# Side-chain swaps in a minibinder against lipoprotein LpqN

The target was lipoprotein LpqN from Nocardiaceae.

Target sequence: MGAAASVARGSRRHGAPDPSTPAISLVAAAVSAACTGTRRAAVTLGDHAGGRGGRGALQDFLDGKGLRCSPCSAGDPGVPAVTVPVLPGWTRLASESFPGAWLVLTAPDAQSNVFTANAVVLHGELSERAGVDDLLDAARRSSTLLPEWREDEVSFADFHGQRSLFVSGVSTVGDSTFAVTSRFVVVERSRRQYLTQLTVTTFAERSEALATDVMVINSALDIQV

Starting binder sequence: RRFKMEFEADDGIEVKLDLKIYKNDDGRQVHDVRIRKRDPDGEEQELRFRFVKDPDDPNVLRPKSAKRPPGKPFRLPFRLKPKHLRVED

Folding the sequences together gives this model.
């Protein structure tokens, strides 16, 4: 059980699934498709949740403007770092399991072996500057495309001094209902524009038990500009 | 940097969150999160987390102290309506 830690060195060519790969399918049950440019991440996170076979409203907006949102990698020059807290009971999944995501956290517990509470950060650079109001409006429209979406809150208030959108609600996929929060933040650095999205998903029946965790993750998200 | 957030739940519970971000004596980034909850009957509870940037995984912050205060369980309602979102230097 403790031998996995000794394998991390020099594993550039490890294409083999991480032992936490089954947790990936547990993470994917009810995913917001709002972040563009990470279709692979959206498909991975949403293959059980009726992920749309087409594009979301945010992707349509970008396409209509001839814009792309490309996933950032840690270490890319000039990219603002994005950090999140890892609370007790949460773990970070290996980056190789979700190549389009900046990071993924899960909170495995006794909920289900097909879904576990998760937090996904997408962090992408726009190919050219977009209007922030239009960008956030499109992000909100994409959030409404979740299966059987019931919106609880929407706020365009700034987050930590940055232009932002926060959306919360409930999505129903088959017999399961999920509580979803999404925080979008638009930041600019050195005349480049970035869109960060943090989505936290839990079973709705677990939402009160995890509410403190969700609040802390959403509130302590930090983007270093 | 300091951030304050205020929320109100459907049942009249009020929640305040204070976030302080600073570097400690070792030069590591710290997020100090304080959450205060006030029930409609006036009962108040506070929960505090301190997270420190992980030197081996710089995109995450790890809890320096993961223990919750003893006594009554600290629980938040799922649906919290933001009242005020403020940034303070």
């Amino acid at each position: 059980m403790g031998a996995a830690a000794s394998v991390a060195r020099g594993s550039r060519r490890h294409g083999a699934p991480d032992p936490s790969t089954p947790a990936i399918s547990l993470v994917a049950a009810a995913v917001s498709a709002a972040c563009t440019g990470t279709r692979r991440a959206a498909v991975t996170l949403g293959d059980h949740a009726g992920g749309r076979g087409g594009r979301g409203a945010l992707q349509d907006f970008l396409d209509g403007k001839g814009l792309r949102c490309s996933p950032c990698s840690a270490g890319d020059p000039g990219v603002p770092a994005v950090t999140v807290p890892v609370l007790p009971g949460w773990t970070r999944l290996a980056s190789e399991s979700f190549p389009g995501a900046w990071l993924v956290l899960t909170a495995p517990d006794a909920q289900s072996n097909v879904f576990t509470a998760n937090a996904v950060v997408l962090h992408g650079e726009l190919s050219e500057r977009a209007g922030v109001d239009d960008l956030l409006d499109a992000a909100r429209r994409s959030s409404t495309l979740l299966p059987e979406w019931r919106e609880d809150e929407v706020s365009f208030a700034d987050f930590h001094g940055q232009r932002s959108l926060f959306v919360s609600g409930v999505s129903t996929v088959g017999d399961s209902t999920f509580a979803v929060t999404s925080r979008f933040v638009v930041v600019e650095r050195s005349r480049r524009q970035y869109l960060t999205q943090l989505t936290v998903t839990t079973f709705a029946e677990r939402s009160e038990a995890l509410a403190t965790d969700v609040m802390v993750i959403n509130s302590a998200l930090d983007i270093q500009v | 940097r300091r951030f304050k957030m205020e929320f109100e739940a459907d049942d009249g519970i009020e929640v305040k969150l204070d976030l302080k971000i600073y570097k400690n004596d070792d030069g590591r980034q710290v997020h100090d999160v304080r959450i205060r909850k006030r029930d409609p009957d006036g009962e108040e509870q506070e929960l505090r987390f301190r997270f420190v940037k992980d030197p081996d995984d710089p995109n995450v912050l790890r809890p320096k102290s993961a223990k919750r205060p003893p006594g009554k369980p600290f629980r938040l309602p799922f649906r919290l309506k933001p009242k005020h979102l403020r940034v303070e230097d």

All structures, and all judgments of whether a swap strengthened, weakened or preserved binding, were computed rather than measured.

## Valine 60 to phenylalanine

Engineered into the starting binder, the swap of valine 60 to phenylalanine loosened predicted binding. Val60, on the binder's fifth strand, had rested against the target's Val86. The ring kept that contact and also reached target residues Val84, Arg92, Leu103 and Leu105, while the binder's Leu61 lost touch with the target's Thr83. The extra bulk may have disturbed how this strand sat, despite the wider contact. The starting design remained the incumbent.

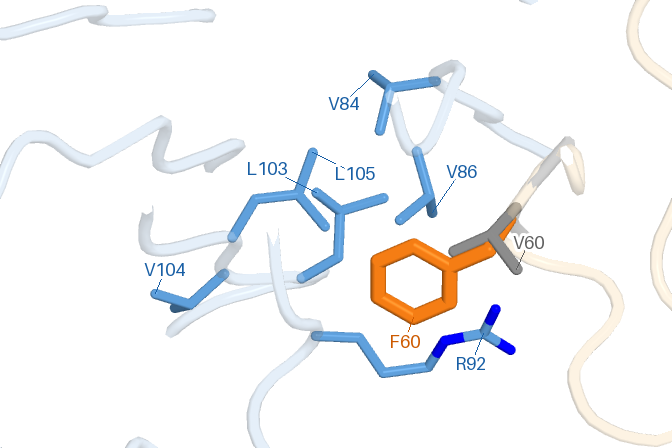
Valine 60 to phenylalanine, with the old side chain in gray, the new in orange, and target residues including Val86, Arg92 and Leu103 in blue. Dashes in these pictures mark polar contacts in a single prediction; the text goes by what most predictions agree on, which may be fewer bonds.

## Arginine 75 to threonine

Following the swap of arginine 75 to threonine, the binder was predicted to bind about as strongly as before. This loop arginine had only grazed the target's Glu208 and Ala209, and threonine made no lasting contact, so there was probably little to lose. The incumbent stayed.

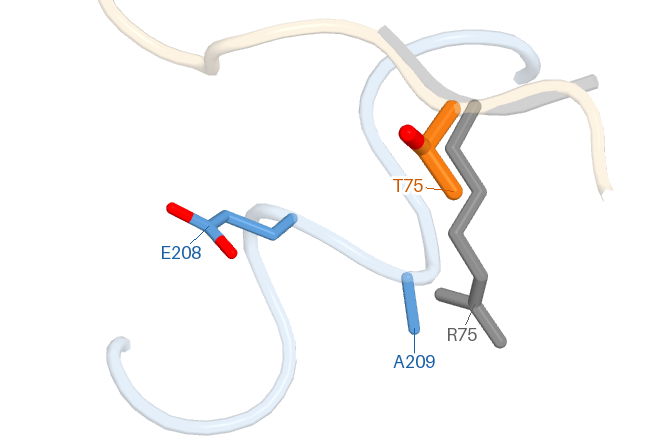
Arginine 75 to threonine, with target residues Glu208 and Ala209.

## Leucine 85 to glutamine

With leucine 85 changed to glutamine, the complex was expected to be more stable. On the binder's sixth strand, leucine had brushed the target's Asp158. Glutamine also brushed Phe159 and His160 in the same target loop. A polar amide may suit the neighborhood of an aspartate better than a hydrocarbon does, though such faint contacts did not settle the cause. This variant became the incumbent.

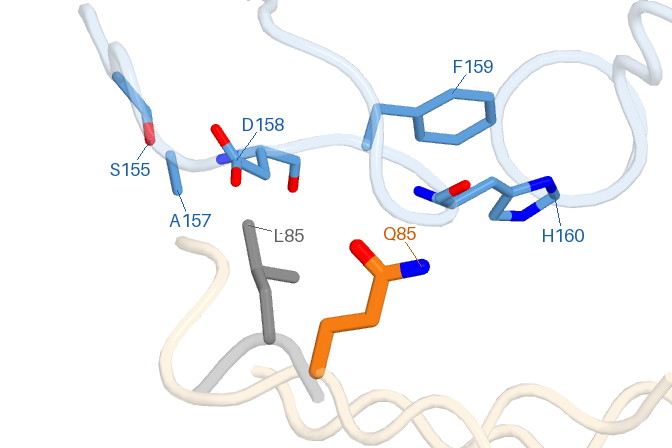
Leucine 85 to glutamine, with target residues including Asp158, Phe159 and His160.

## Asparagine 59 to serine

The complex carrying asparagine 59 to serine was modelled as about as tight as the incumbent's. This binder loop position kept its backbone hydrogen bond to the target's Val84 and still lay against the target's Trp102. Serine added a hydrogen bond to that tryptophan, and the binder's Lys53 gained one to the target's Gln224, without evident benefit. Asparagine was retained.

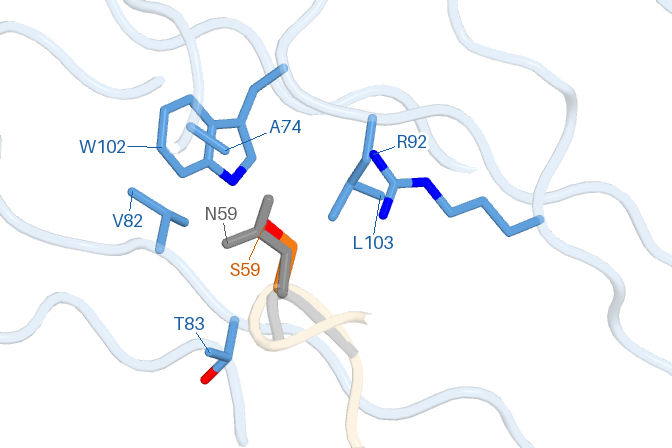
Asparagine 59 to serine, with target residues including Thr83, Arg92 and Trp102.

## Arginine 79 to asparagine

The arginine 79 to asparagine variant was expected to bind about as well as the incumbent. In its binder loop, arginine had formed a salt bridge with the target's Asp152 but also sat near the target's Arg150. Asparagine still touched the aspartate while giving up both the attraction and the repulsion, which may have cancelled out. The swap was not kept.

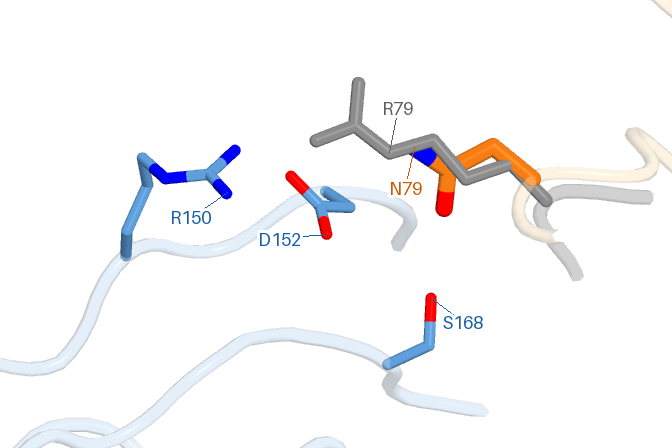
Arginine 79 to asparagine, with target residues Arg150, Asp152 and Ser168.

## Phenylalanine 3 to arginine

Introduced into the incumbent, phenylalanine 3 to arginine weakened predicted binding. The ring, on the binder's first strand, had lain against the target's His160. Arginine kept that contact, hydrogen-bonded to the histidine and formed a salt bridge with the target's Asp222. Polar groups must shed water to pair up, and these bonds perhaps failed to repay that cost and the loss of the ring. Phenylalanine stayed.

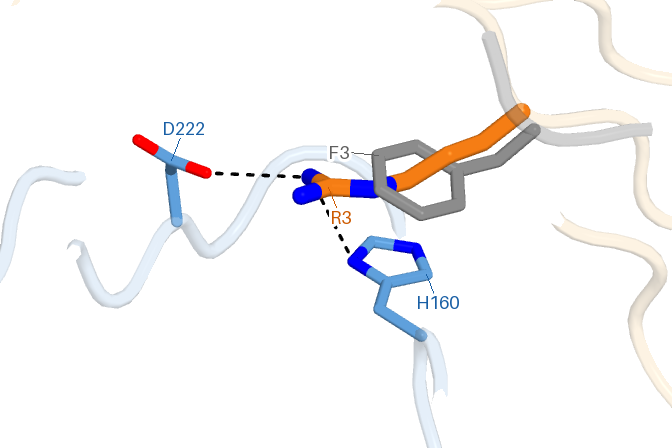
Phenylalanine 3 to arginine, with target residues His160 and Asp222.

## Asparagine 59 to glycine and glutamine 85 to methionine

After the paired swaps of asparagine 59 to glycine and glutamine 85 to methionine, the binder was predicted to bind more weakly. Glycine preserved the backbone hydrogen bond to the target's Val84 but had no side chain to set against the target's Trp102. Methionine settled onto the target's Phe159. The lost tryptophan contact, a floppier binder loop or the loss of polarity at position 85 could each have mattered. Neither swap was kept.

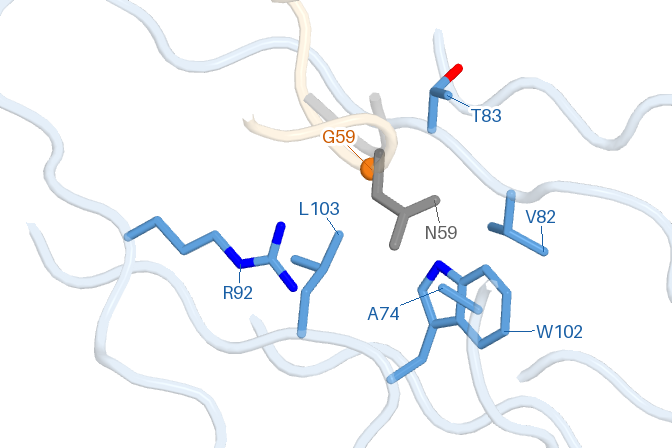
Asparagine 59 to glycine, with target residues including Thr83, Arg92 and Trp102.

## Phenylalanine 78 to alanine

Once the binder acquired phenylalanine 78 to alanine, the complex was computed to be more stable. The ring had reached from a binder loop to the target's Ala179, Thr181, Ser207 and Val214. Alanine sat against Ser207 and Glu208 in a target helix, and the binder's Leu76 gained contact with the target's Ala211. The loop may have settled more comfortably along the helix, although the contacts alone did not explain the gain. This variant became the incumbent.

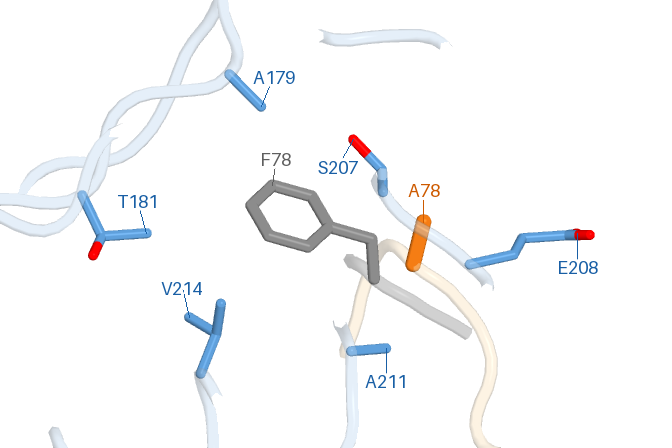
Phenylalanine 78 to alanine, with target residues including Ala179, Ser207, Glu208 and Val214.

## Leucine 61 to valine

The modelled complex with the leucine 61 to valine variant was tighter than the incumbent's. Both residues, on the binder's fifth strand, made backbone hydrogen bonds to the target's Val84 and Val86 and leaned on its Pro85. Valine branches close to the backbone and favors strand geometry, so it may have steadied this pairing.

Elsewhere, the binder's Arg68 came to rest on the target's Pro88, hydrogen-bonded to its backbone and formed a salt bridge with the target's Asp213, while the binder's Phe49 left the target's Thr212. The benefit could therefore have been indirect. Valine was carried forward.

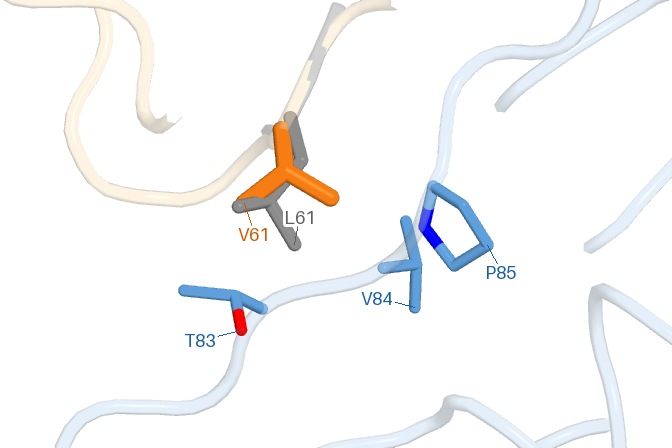
Leucine 61 to valine, with target residues Thr83, Val84 and Pro85.

## Phenylalanine 3 to tyrosine

The phenylalanine 3 to tyrosine variant was predicted to bind about as well as the incumbent. Tyrosine lay against the target's His160 just as phenylalanine had. Set beside the arginine result, this suggested that the position preferred an aromatic ring and tolerated an added hydroxyl. The incumbent stayed.

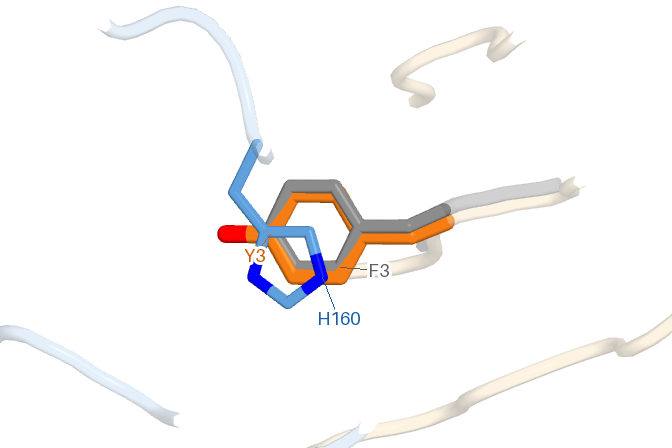
Phenylalanine 3 to tyrosine, with the target's His160.

## Phenylalanine 49 to leucine

Built into the incumbent, phenylalanine 49 to leucine roughly preserved predicted binding. On the binder's fourth strand, the ring had touched the target's Leu87 and Val216, whereas leucine reached only Val216. The binder's Arg68 also lost its hold on the target's Pro88. A smaller hydrophobic side chain apparently sufficed, but the swap was not adopted.

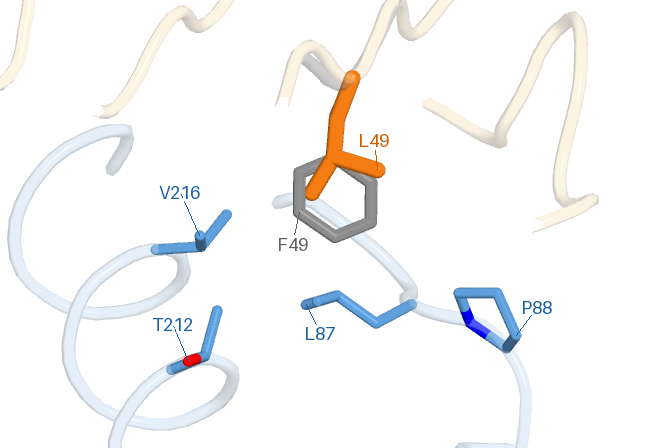
Phenylalanine 49 to leucine, with target residues Leu87, Pro88, Thr212 and Val216.

## Proline 82 to leucine and aspartate 89 to asparagine

Following proline 82 to leucine and aspartate 89 to asparagine, the binder was predicted to bind more strongly. Proline, on the sixth strand, had pressed against the target's Glu153, while leucine only skimmed the target's Glu153 and Ala157. Binder position 89 made no lasting contact in either form. The binder's Gln85 gained a hydrogen bond to the backbone of the target's Asp158, and the binder's Leu76 slipped off the target's Ala211.

Removing proline may have made the strand more regular, and removing a negative charge may have helped near acidic target residues. Neither swap was tested alone, so neither could take the credit. Both were carried forward.

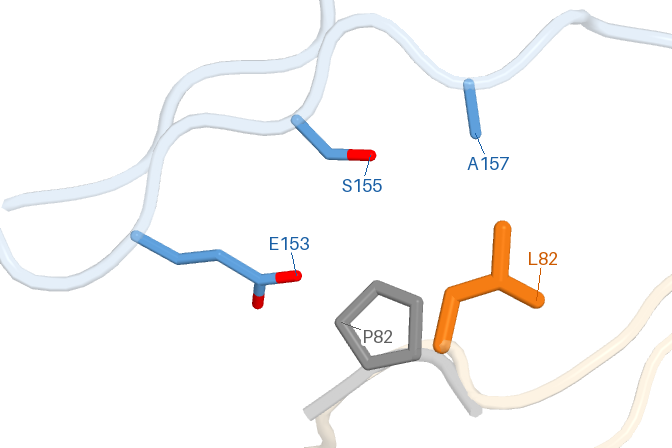
Proline 82 to leucine, with target residues Glu153, Ser155 and Ala157.

## Phenylalanine 7 to isoleucine

With phenylalanine 7 changed to isoleucine, the complex was expected to be less stable. Both side chains reached from the binder's first strand to the target's helical Met215. However, the binder's Leu17 lost that methionine, and the binder's Ala78 lost the target's Ser207 and Glu208. New contacts from binder residues Phe49 and Gln85 evidently did not compensate. The broad ring may have helped seat the binder along the helix, and it was retained.

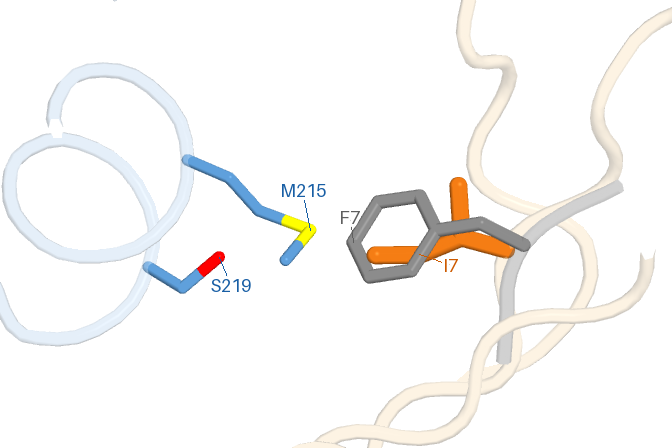
Phenylalanine 7 to isoleucine, with target residues Met215 and Ser219.

## Phenylalanine 49 to leucine, alongside Leu82 and Asn89

The complex carrying phenylalanine 49 to leucine, now on the updated binder, was modelled as about as tight as the incumbent's. Leucine again kept the target's Val216 and gave up its Leu87, while the binder's Gln29 gained a hydrogen bond to the target's Asp222. The repeat supported the inference that this position did not need to reach Leu87. The incumbent stayed.

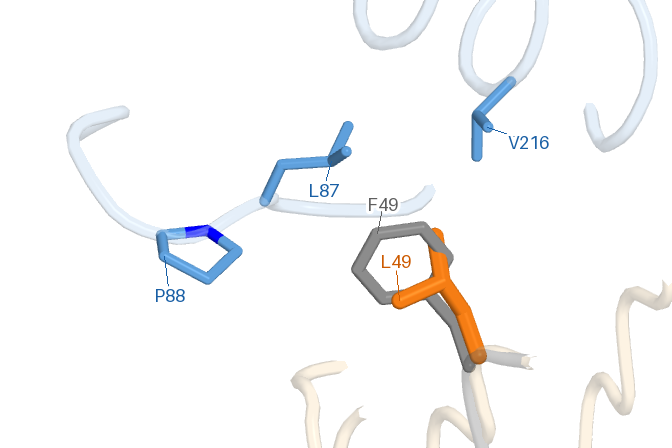
Phenylalanine 49 to leucine, with target residues Leu87, Pro88 and Val216.

## Alanine 78 to tryptophan

The alanine 78 to tryptophan variant was expected to bind about as well as the incumbent. From the binder loop, tryptophan covered the target's Ala179, Thr181, Ser207, Ala211 and Val214, much as phenylalanine once had, and gave up the target's Glu208. Since a very large residue matched a very small one, bulk alone could not explain phenylalanine's poorer showing. Alanine was retained.

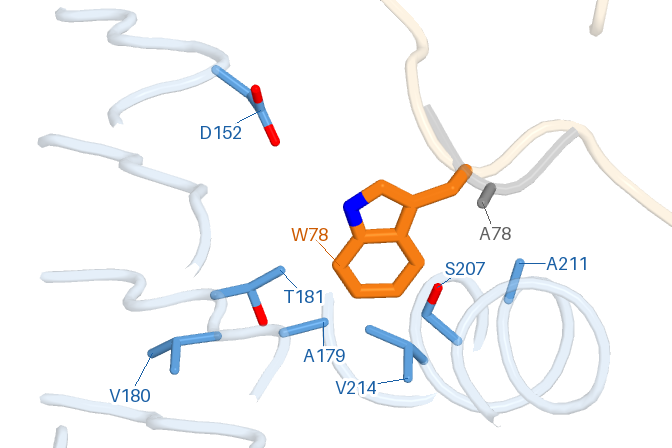
Alanine 78 to tryptophan, with target residues including Ala179, Thr181, Ser207 and Val214.

## Leucine 47 to serine and proline 77 to phenylalanine

Engineered together into the incumbent, leucine 47 to serine and proline 77 to phenylalanine greatly loosened predicted binding. Leucine, on the fourth strand, had grazed the target's Thr212, and serine made no lasting contact. Proline had only brushed the target's Ala211, whereas phenylalanine reached the target's Ala179, Thr181, Ser207 and Val214. In the same binder loop, Ala78 lost its contacts and Leu76 moved from the target's Thr212 to Ala211.

Losing proline may have reshaped the loop, or serine may have weakened the binder's own packing, but the paired variant could not separate these effects. Both swaps were dropped.

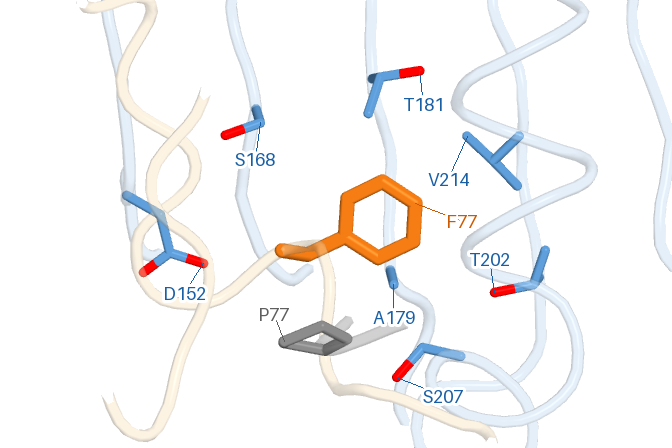
Proline 77 to phenylalanine, with the old binder overlaid on the new pose and target residues including Ala179, Thr181, Ser207 and Val214.

## Asparagine 59 to aspartate

After the swap of asparagine 59 to aspartate, the binder was predicted to bind about as strongly as before. Aspartate kept the backbone hydrogen bond to the target's Val84 and the contact with its Trp102, and added a salt bridge to its Arg92. Competition from water may have left that bridge with little net value. The incumbent stayed.

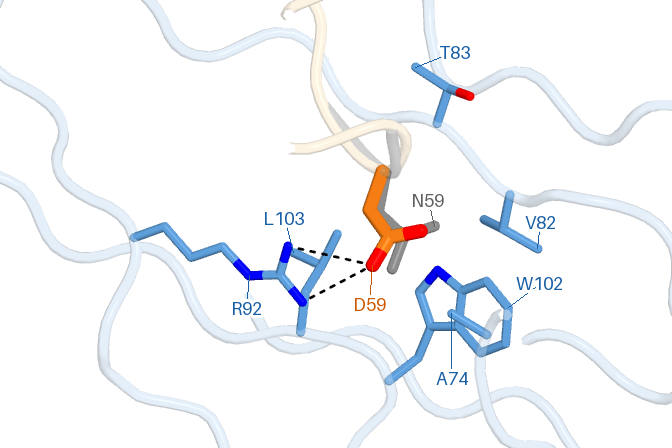
Asparagine 59 to aspartate, with target residues including Arg92 and Trp102.

## The resulting design

The best design carried leucine 61 to valine, phenylalanine 78 to alanine, proline 82 to leucine, leucine 85 to glutamine and aspartate 89 to asparagine. It ranked far above the start in predicted binding, and its interface was modelled with confidence.

Final binder sequence: RRFKMEFEADDGIEVKLDLKIYKNDDGRQVHDVRIRKRDPDGEEQELRFRFVKDPDDPNVVRPKSAKRPPGKPFRLPARLKLKHQRVEN

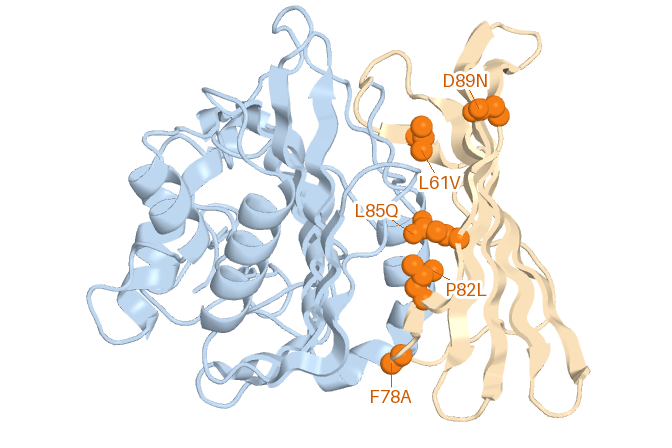
The final complex, with the target in pale blue, the binder in pale orange and side chains that differ from the start as orange spheres.

## What LpqN wanted from a binder

The predictions favored a binder whose positions 59 and 61 paired backbone to backbone with the target's Val84 and Val86. Valine did better than phenylalanine at binder position 60 and better than leucine at 61. At 59, asparagine, serine and aspartate all served, each touching the target's Trp102.

The favored design also covered the target's helix with hydrophobic side chains. Binder residues Phe7, Val15, Leu17, Leu76 and Leu80 met the target's Met215, and binder residues Phe49 and Phe51 met its Val216. Of these, only positions 7 and 49 were varied: the former preferred its ring, while the latter accepted leucine. Near the target's Asp158 and His160, the predictions favored an aromatic residue at binder position 3 and glutamine at 85. Binder position 78 accepted alanine or tryptophan, and Leu82 and Asn89 were favored as a pair.

The predictions argued against arginine at binder position 3, isoleucine at 7, phenylalanine at 60 or 78, Gly59 combined with Met85, and especially Ser47 combined with Phe77. Added salt bridges or wider contact did not reliably improve predicted binding.